The target is a DUF5666 domain-containing protein from a Gemmatimonadales bacterium.

Target sequence: MSKLLIGAGVLTGALHHGWADYDSDRAFTLEGTIRKVEYVNPHVLVQVRPAADTTRIWLAVLAPPSRMTRRGLPQDSVRVGQSATLYGYPHREHSDEMRTERITIGDRTTELR

Starting nanobody, numbered sequentially along its chain: QVQLVESGGGLVQPGGSLRLSCAASGITFGGYIAGWYRQAPGKQRELVARSLGEGFIRYADSVKGRFTISRDNDKSTVYLQMNSLKPEDTAVYYCNIKVGGPDDDDYEESWGQGTQVTVSS

The two are predicted to dock like this:
């Protein structure tokens, strides 16, 4: 758990590992349909409706746009309606939220970490 | 360095409204993750609202339908519109901003100094 550091006269930020909020001991795979995409910094975000439970919506955090693009997933390659398989870790505090280590769309698997 | 200046707190009667503002400076790359937290005396700090990008927003159950987080990217400012205020909303409200660099999985977290909101009958 990161400490909040406050400097005299100026509030100084603390560096946090972006994966620390997610439980790497509970890795899992989510299969579903992409329902919303925000191709933005600091991370590309998708909503996924699980195939196993269509009454739920997951928020999945992907990689930054620059990494997504370099690894073959530019903005127009991640679209609403696509089937996707996401491997990653659930958020420690927020249900139905995950950080994604790899994503499969079609027959192509892309490492995001 | 990200620097945060909070404003908009105050004393209000139950049922009233307040709009909190968090002006951020030092954001050097396109996006940031923003949140509002609150802490009442003798209680732990709790999440009120959290925005991951523009459309991925989460609220605490206790404030859903009454509070709205928003942002104005041109002004690097995050807002919390608080409507239908209740005595149990009384707390110090803190702005939290997380900023990452290009192609960076890590981020720098910053907190504001807090602004008092008091809802008294």
């Amino acid at each position: 758990m990161s400490k909040l550091l406050i400097g005299a006269g100026v509030l100084t930020g603390a560096l946090h590992h972006g994966w620390a909020d997610y439980d790497s001991d509970r890795a899992f795979t989510l299969e579903g349909t992409i329902r919303k995409v925000e191709y933005v910094n600091p991370h590309v975000l998708v909503q996924v409706r699980p195939a196993a439970d269509t009454t739920r919506i997951w928020l999945a955090v992907l990689a930054p746009p620059s990494r997504m693009t370099r690894r073959g997933l530019p903005q127009d390659s991640v679209r609403v309606g696509q089937s996707a398989t996401l491997y990653g870790y659930p958020h420690r505090e927020h249900s139905d939220e995950m950080r994604t280590e790899r994503i499969t769309i079609g027959d192509r698997t892309t490492e995001l970490r | 360095q990200v620097q945060l200046v909070e404003s908009g707190g105050g004393l209000v009667q139950p049922g009233g409204s307040l709009r909190l503002s968090c002006a951020a400076s030092g954001i050097t790359f396109g996006g940031y993750i923003a949140g509002w937290y609150r802490q009442a005396p003798g209680k732990q700090r709790e999440l009120v609202a959290r925005s991951l990008g523009e459309g991925f927003i989460r609220y605490a159950d206790s404030v859903k339908g009454r509070f709205t987080i928003s942002r104005d990217n041109d002004k690097s400012t995050v807002y919390l519109q608080m409507n239908s205020l209740k005595p149990e909303d009384t707390a110090v409200y803190y702005c939290n901003i997380k900023v990452g660099g290009p192609d960076d999985d890590d981020y720098e977290e910053s907190w504001g100094q807090g602004t008092q909101v008091t809802v008294s009958s």

All structures and outcomes here are computed predictions, and none has been confirmed by experiment.

What happens when the binder takes Gly53Pro in CDR2 and Ser110Gly in CDR3? Gly53 only grazes the target's Glu38 and Leu45, and Ser110 grazes its Gly13. The modelled interaction gets much weaker, and no reliable binding arrangement emerges. Proline may forbid a backbone shape that glycine allows, or the new glycine may loosen CDR3. The starting design remains the running best.

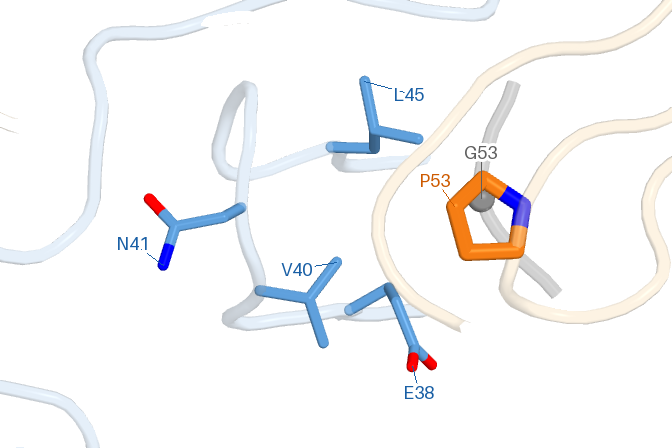
Gly53Pro beside the target's Glu38, Val40, Asn41 and Leu45, with the old side chain in gray, the new one in orange and target residues in blue. Dashes in these pictures mark polar contacts in a single prediction; only those that persist from model to model count as bonds in the text.

How does the binder respond to Phe56Tyr in CDR2 with Tyr107Arg in CDR3? Phe56 rests against the target's Lys36, Glu38, Leu45, Val46, Gln47 and Leu59. Tyr107 pairs backbones with the target's His16, lies against His16 and Gly18, and hydrogen-bonds to Asp21. The pair is expected to hurt badly and is dropped. The variant cannot be placed with confidence, perhaps because a hydroxyl crowds the snug site of Phe56, or because arginine cannot stand in for the ring at 107.

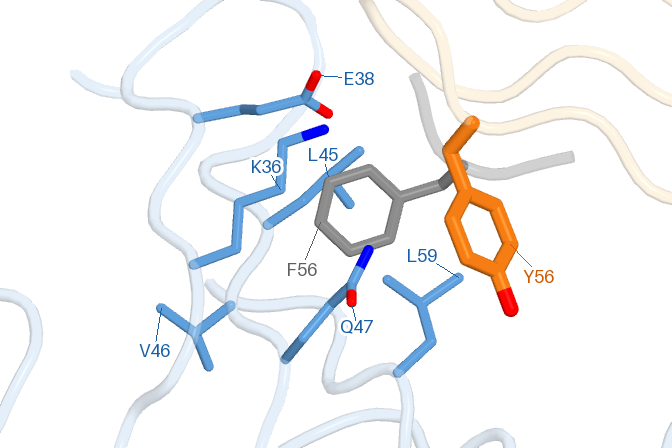
Phe56Tyr among the target's Lys36, Glu38, Leu45, Val46, Gln47 and Leu59.

What about Phe29Val and Tyr32Arg, both in the binder's CDR1? Phe29 has no lasting contact with the target, while Tyr32 brushes its Asn41 and Pro42. This variant has a far weaker modelled interaction, with no dependable placement, and is set aside. Such sparse contacts do not explain the loss, though the rings may support the loop's shape.

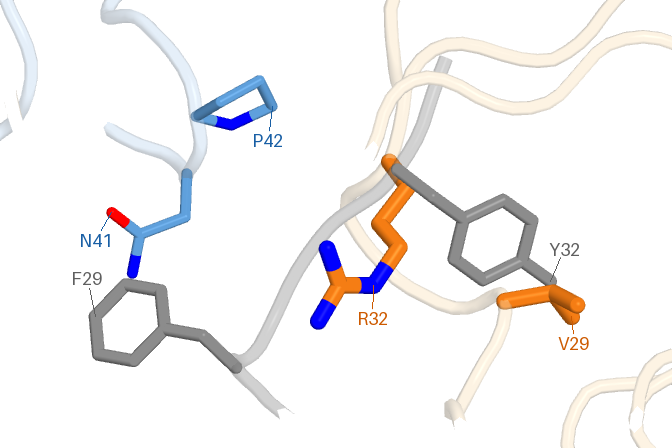
Tyr32Arg and Phe29Val, with the target's Asn41 and Pro42.

And Tyr32Phe alone, which removes just the hydroxyl from the binder ring that brushes the target's Asn41 and Pro42? The modelled interaction gets stronger, making this the running best. Phe32 touches only Pro42, and lightly, so no new contact accounts for the gain. Possibly a purely nonpolar ring suits this spot better.

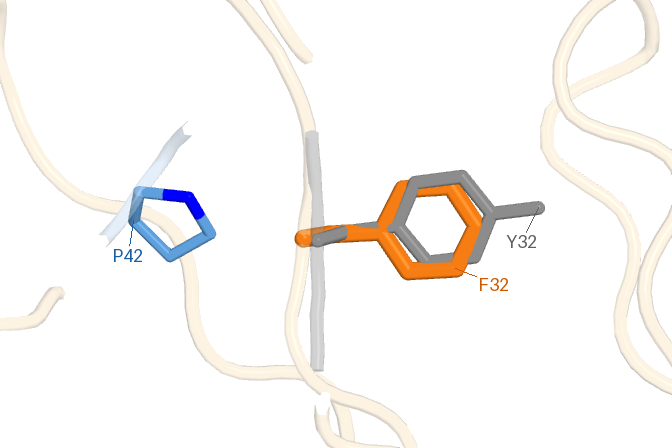
Tyr32Phe next to the target's Pro42.

What does Glu108Tyr do in the binder's CDR3, where Glu108 lies against the target's Gly13? The modelled interaction stays about the same, so Glu108 is kept. Tyr108 reaches the target's Leu15 as well as Gly13, and the binder's Asp106 also meets Leu15, but its Asp103 loses a backbone hydrogen bond to the target's Arg67. These changes may cancel.

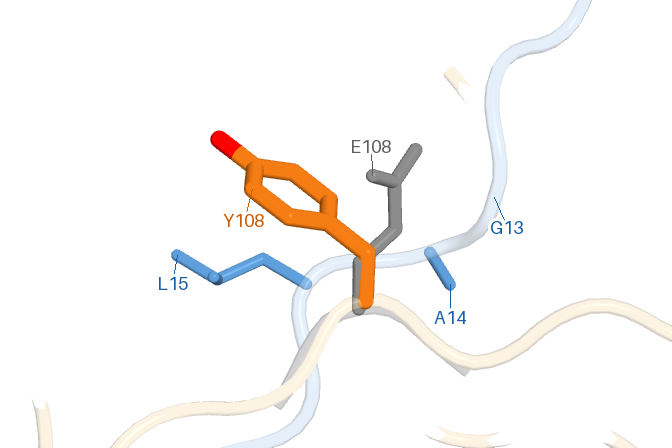
Glu108Tyr with the target's Gly13, Ala14 and Leu15.

How do Ile33Val in CDR1 and Arg58Gln in CDR2 fare? The binder's Ile33 sits against the target's Pro42. Its Arg58 leans on the target's Leu59 and hydrogen-bonds to the backbone of Ser95 and Asp96. Together they are expected neither to help nor to hurt, and the running best stands. Val33 still meets Pro42, while Gln58 merely skims the target's His94 and Glu97. The binder's Leu52 picks up Leu59, which may compensate.

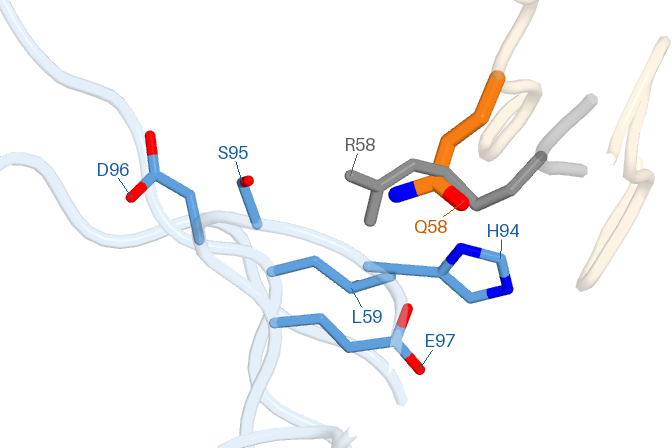
Arg58Gln near the target's Leu59, His94, Ser95, Asp96 and Glu97.

What comes of Ile33Leu with the CDR2 replacement Arg50Lys? The binder's Ile33 contacts the target's Pro42, and its Arg50 rests on the target's His94 and forms a salt bridge with Glu97. Predicted binding hardly moves, and neither replacement is kept. Leu33 preserves the Pro42 contact, and Lys50 preserves both of arginine's while adding a hydrogen bond to His94. Similar chemistry seems to do a similar job.

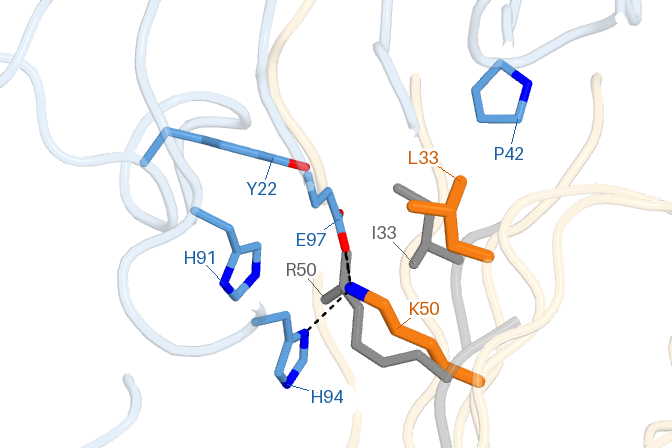
Arg50Lys and Ile33Leu, with the target's Tyr22, Pro42, His91, His94 and Glu97.

What if the binder carries Glu54Lys in CDR2 and Asp105Thr in CDR3? The backbone of Glu54 hydrogen-bonds to the target's Glu38. Asp105 pairs backbones with the target's Gly18, lies against and hydrogen-bonds to Trp19, and forms salt bridges with Arg67 and Arg99. The modelled interaction gets weaker, so the pair is discarded. Lys54 keeps the backbone bond, but Thr105 holds no stable contact, and the binder's Asp103 loses its salt bridges to the target's Arg67 and Arg70. Although the binder's Asp104 takes up Arg67, losing an acid beside these arginines is the likelier cause.

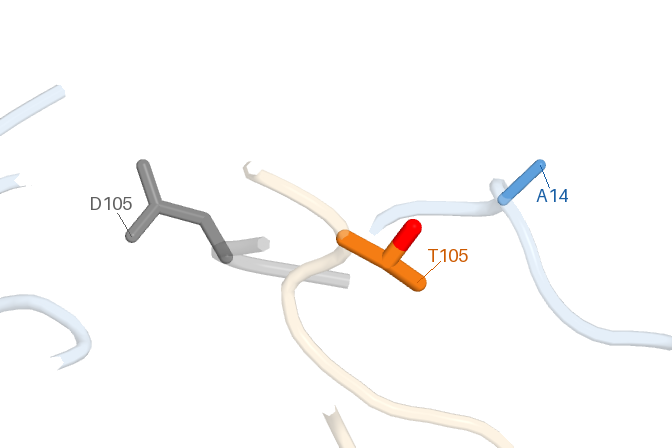
Asp105Thr and the target's Ala14, with the old binder laid onto the new pose.

Where do Gly55Thr in CDR2 and Asp104Glu in CDR3 lead? The binder's Gly55 hydrogen-bonds through its backbone to the target's Lys36 and Glu38, while its Asp104 is in marginal contact with the target's His43, Pro64 and Arg67. This pair is expected to help, and both enter the running best. Thr55 retains the backbone bonds and adds a side-chain hydrogen bond to Glu38, and the backbone of Glu104 bonds to His43. Either addition could steady its loop, so the credit cannot be divided.

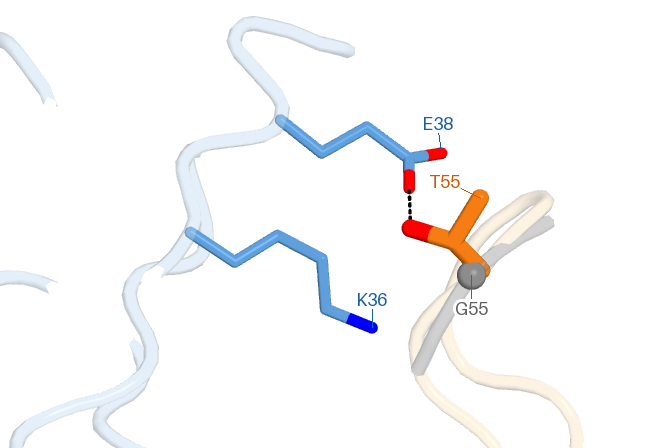
Gly55Thr beside the target's Lys36 and Glu38.

What is the effect of Gly53Lys together with Asp106Ser in CDR3? The binder's Gly53 skims the target's Glu38 and Leu45, and its Asp106 skims the target's His16, His17 and Gly18. Predicted binding falls sharply, no trustworthy complex forms, and the running best is unchanged. Both variants that replace Gly53 behave this way, hinting that the turn needs glycine's flexibility or small size, though each carries another replacement.

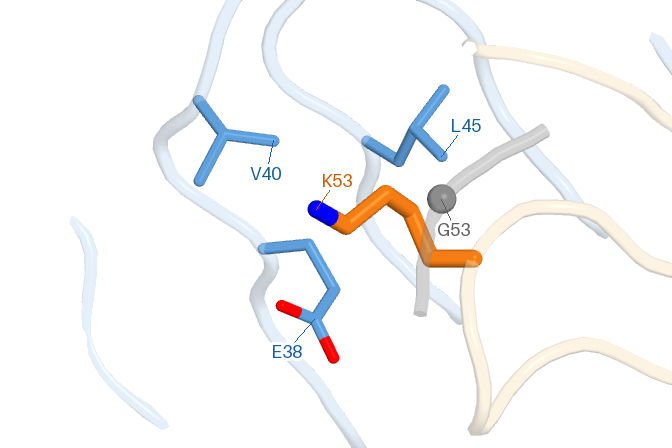
Gly53Lys with the target's Glu38, Val40 and Leu45.

How does the binder's CDR3 take Glu104Trp and Tyr107Phe? Glu104 has its backbone bond to the target's His43. Tyr107 now pairs backbones with the target's His16, lies against His16, Gly18, Pro42 and His43, and hydrogen-bonds to His43. The result is a weaker modelled interaction, and neither is adopted. Trp104 keeps its bond and adds packing on His43 and Pro64, but Phe107 retains only the packing on Pro42 and His43. The added nonpolar surface may not repay the lost hydrogen bonds and negative charge.

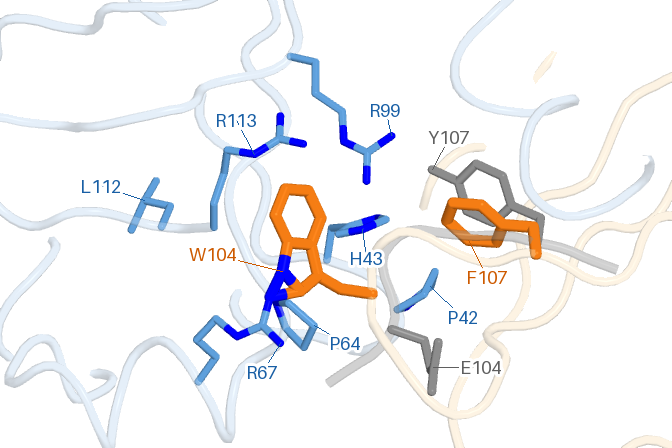
Tyr107Phe and Glu104Trp amid the target's Pro42, His43, Pro64, Arg67, Arg99, Leu112 and Arg113.

What if the binder's neighbours trade side chains, as Tyr107Glu and Glu108Tyr? Tyr107 spans the target's His16, Gly18, Pro42 and His43, while Glu108 now just grazes its Ala14. The modelled interaction is essentially unchanged, and the running best stays. Glu107 gives up the ring's packing but keeps the backbone pairing with His16 and a hydrogen bond to His43, and Tyr108 settles on the target's Gly13 and Ala14. Hydrogen bonding may matter more than a ring at 107.

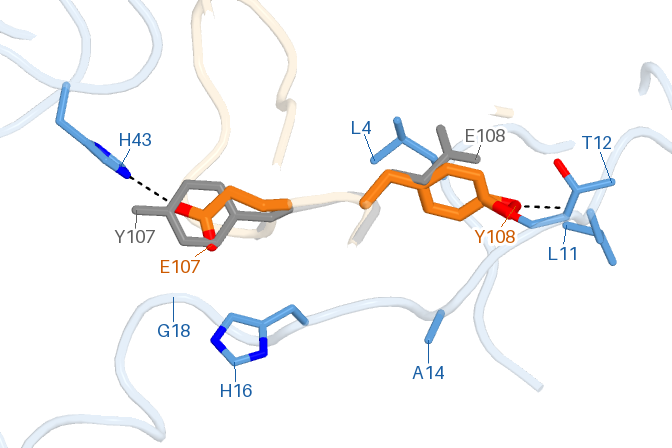
Tyr107Glu and Glu108Tyr, with the target's Leu4, Leu11, Thr12, Ala14, His16, Gly18 and His43.

How does Tyr107Glu do alongside Ile33Ser? The binder's Ile33 rests on the target's Pro42, and its Tyr107 has the same contacts with the target's His16, Gly18, Pro42 and His43. The modelled interaction gets stronger, and this variant becomes the running best. The binder shifts on the target: Ser33 still meets Pro42, and Glu107 rests on and hydrogen-bonds to His43 but leaves His16. The binder's Arg58 gains salt bridges to the target's Asp96 and Glu97, while its Arg50 lets go of His94 and Glu97. The smaller side chains may permit a better seating, though neither is tested alone.

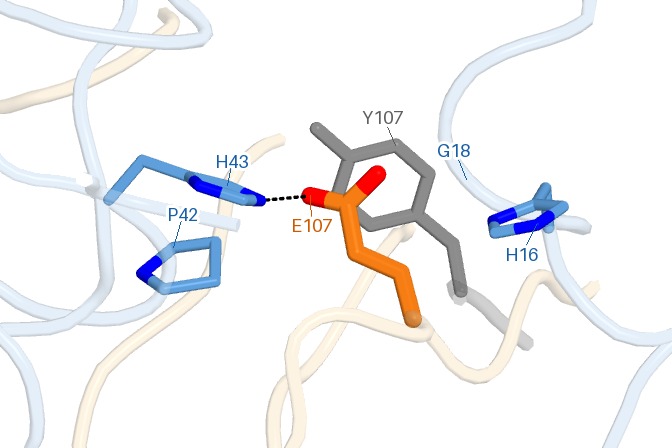
Tyr107Glu near the target's His16, Gly18, Pro42 and His43.

What does Arg58Asn do by itself, given that the binder's Arg58 now lies on the target's His94 and pairs with Asp96 and Glu97? It is expected to hurt, so arginine stays. Asn58 makes no persistent contact, and the binder shifts again, returning its Arg50 to His94 and Glu97. A short, neutral side chain presumably cannot serve this acidic patch. Glutamine was tolerated earlier, but in a design where Arg58 had no such salt bridges to lose.

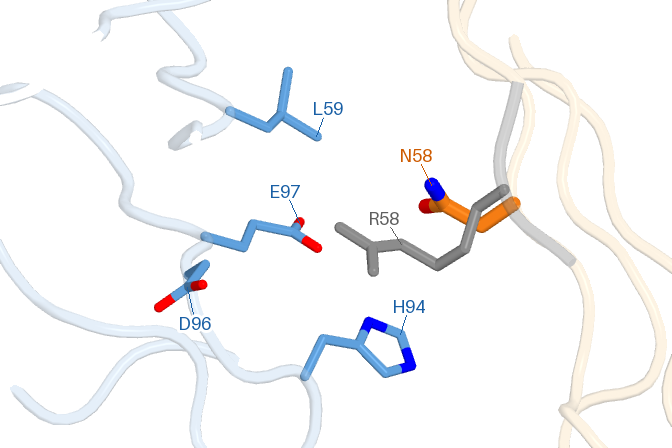
Arg58Asn with the target's Leu59, His94, Asp96 and Glu97.

What follows from Phe29Gly and Ser33Gly in the binder's CDR1? Phe29 lightly touches the target's Asn41, and Ser33 sits against its Pro42. The modelled interaction becomes far weaker, and the variant is dropped. Gly29 loses touch with the target and Gly33 only brushes Pro42. The binder's Arg58 loses the target's His94 and Asp96, while its Arg50 regains His94 and Glu97. The glycines may leave CDR1 too floppy, and both variants that remove Phe29 fare very poorly, suggesting a structural role.

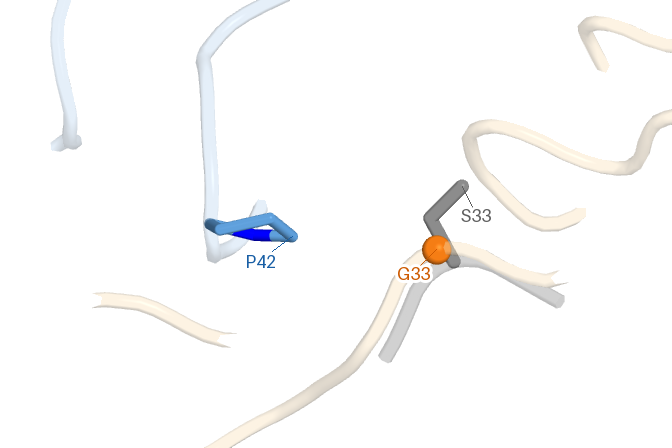
Ser33Gly beside the target's Pro42.

And what of Asp103Ser with Asp106Ser in the binder's CDR3? Asp103 now only skirts the target's Arg67, and Asp106 has no regular partner. The pair is expected to hurt and is not kept. Neither serine holds a contact, although the binder's Glu104 gains a backbone hydrogen bond to Arg67. Direct contacts explain little here, but the loop's negative charge may attract the target's arginines from a distance.

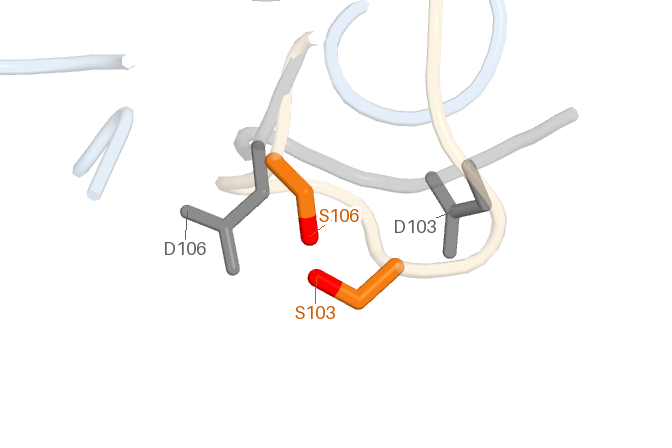
Asp103Ser and Asp106Ser, with the old binder laid onto the new pose and no target residue close enough to be drawn.

The best design overall carries Tyr32Phe, Ile33Ser, Gly55Thr, Asp104Glu and Tyr107Glu. Its modelled interaction is much stronger than that of the start, and its interface is predicted with confidence.

Final sequence: QVQLVESGGGLVQPGGSLRLSCAASGITFGGFSAGWYRQAPGKQRELVARSLGETFIRYADSVKGRFTISRDNDKSTVYLQMNSLKPEDTAVYYCNIKVGGPDEDDEEESWGQGTQVTVSS

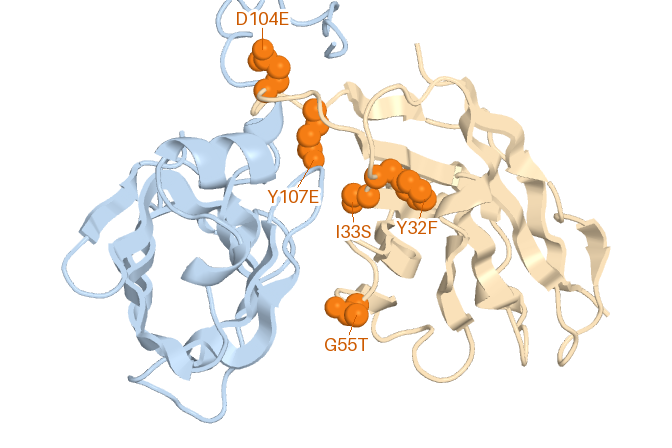
The whole final complex, with the target in pale blue, the binder in pale orange and side chains that differ from the start as orange spheres.

The predictions favor a binder whose CDR2 lies along the target's strands. Phe56 supplies a nonpolar ring for the patch around the target's Leu45 and Leu59, assisted by the binder's Leu52. The backbones at binder positions 54 and 55 hydrogen-bond to the target's Lys36 and Glu38, with a threonine hydroxyl at 55 adding to the hold on Glu38. A long, positive side chain at 58 suits the target's His94, Asp96 and Glu97.

In CDR3, the predictions favor acidic residues, with the binder's Asp105 facing the target's Arg67 and a hydrogen-bonding side chain at 107 for the target's His43. The binder's Lys98 provides the opposite charge for the target's Asp21. In CDR1, they favor phenylalanine at 32 and a modest side chain such as serine at 33, against the target's Pro42.

They argue against shortening Arg58 once it pairs with the acidic patch. On the less certain evidence of paired replacements, they also argue against replacing Gly53, removing the CDR1 rings, stripping acids from CDR3, and combining tyrosine at 56 with arginine at 107.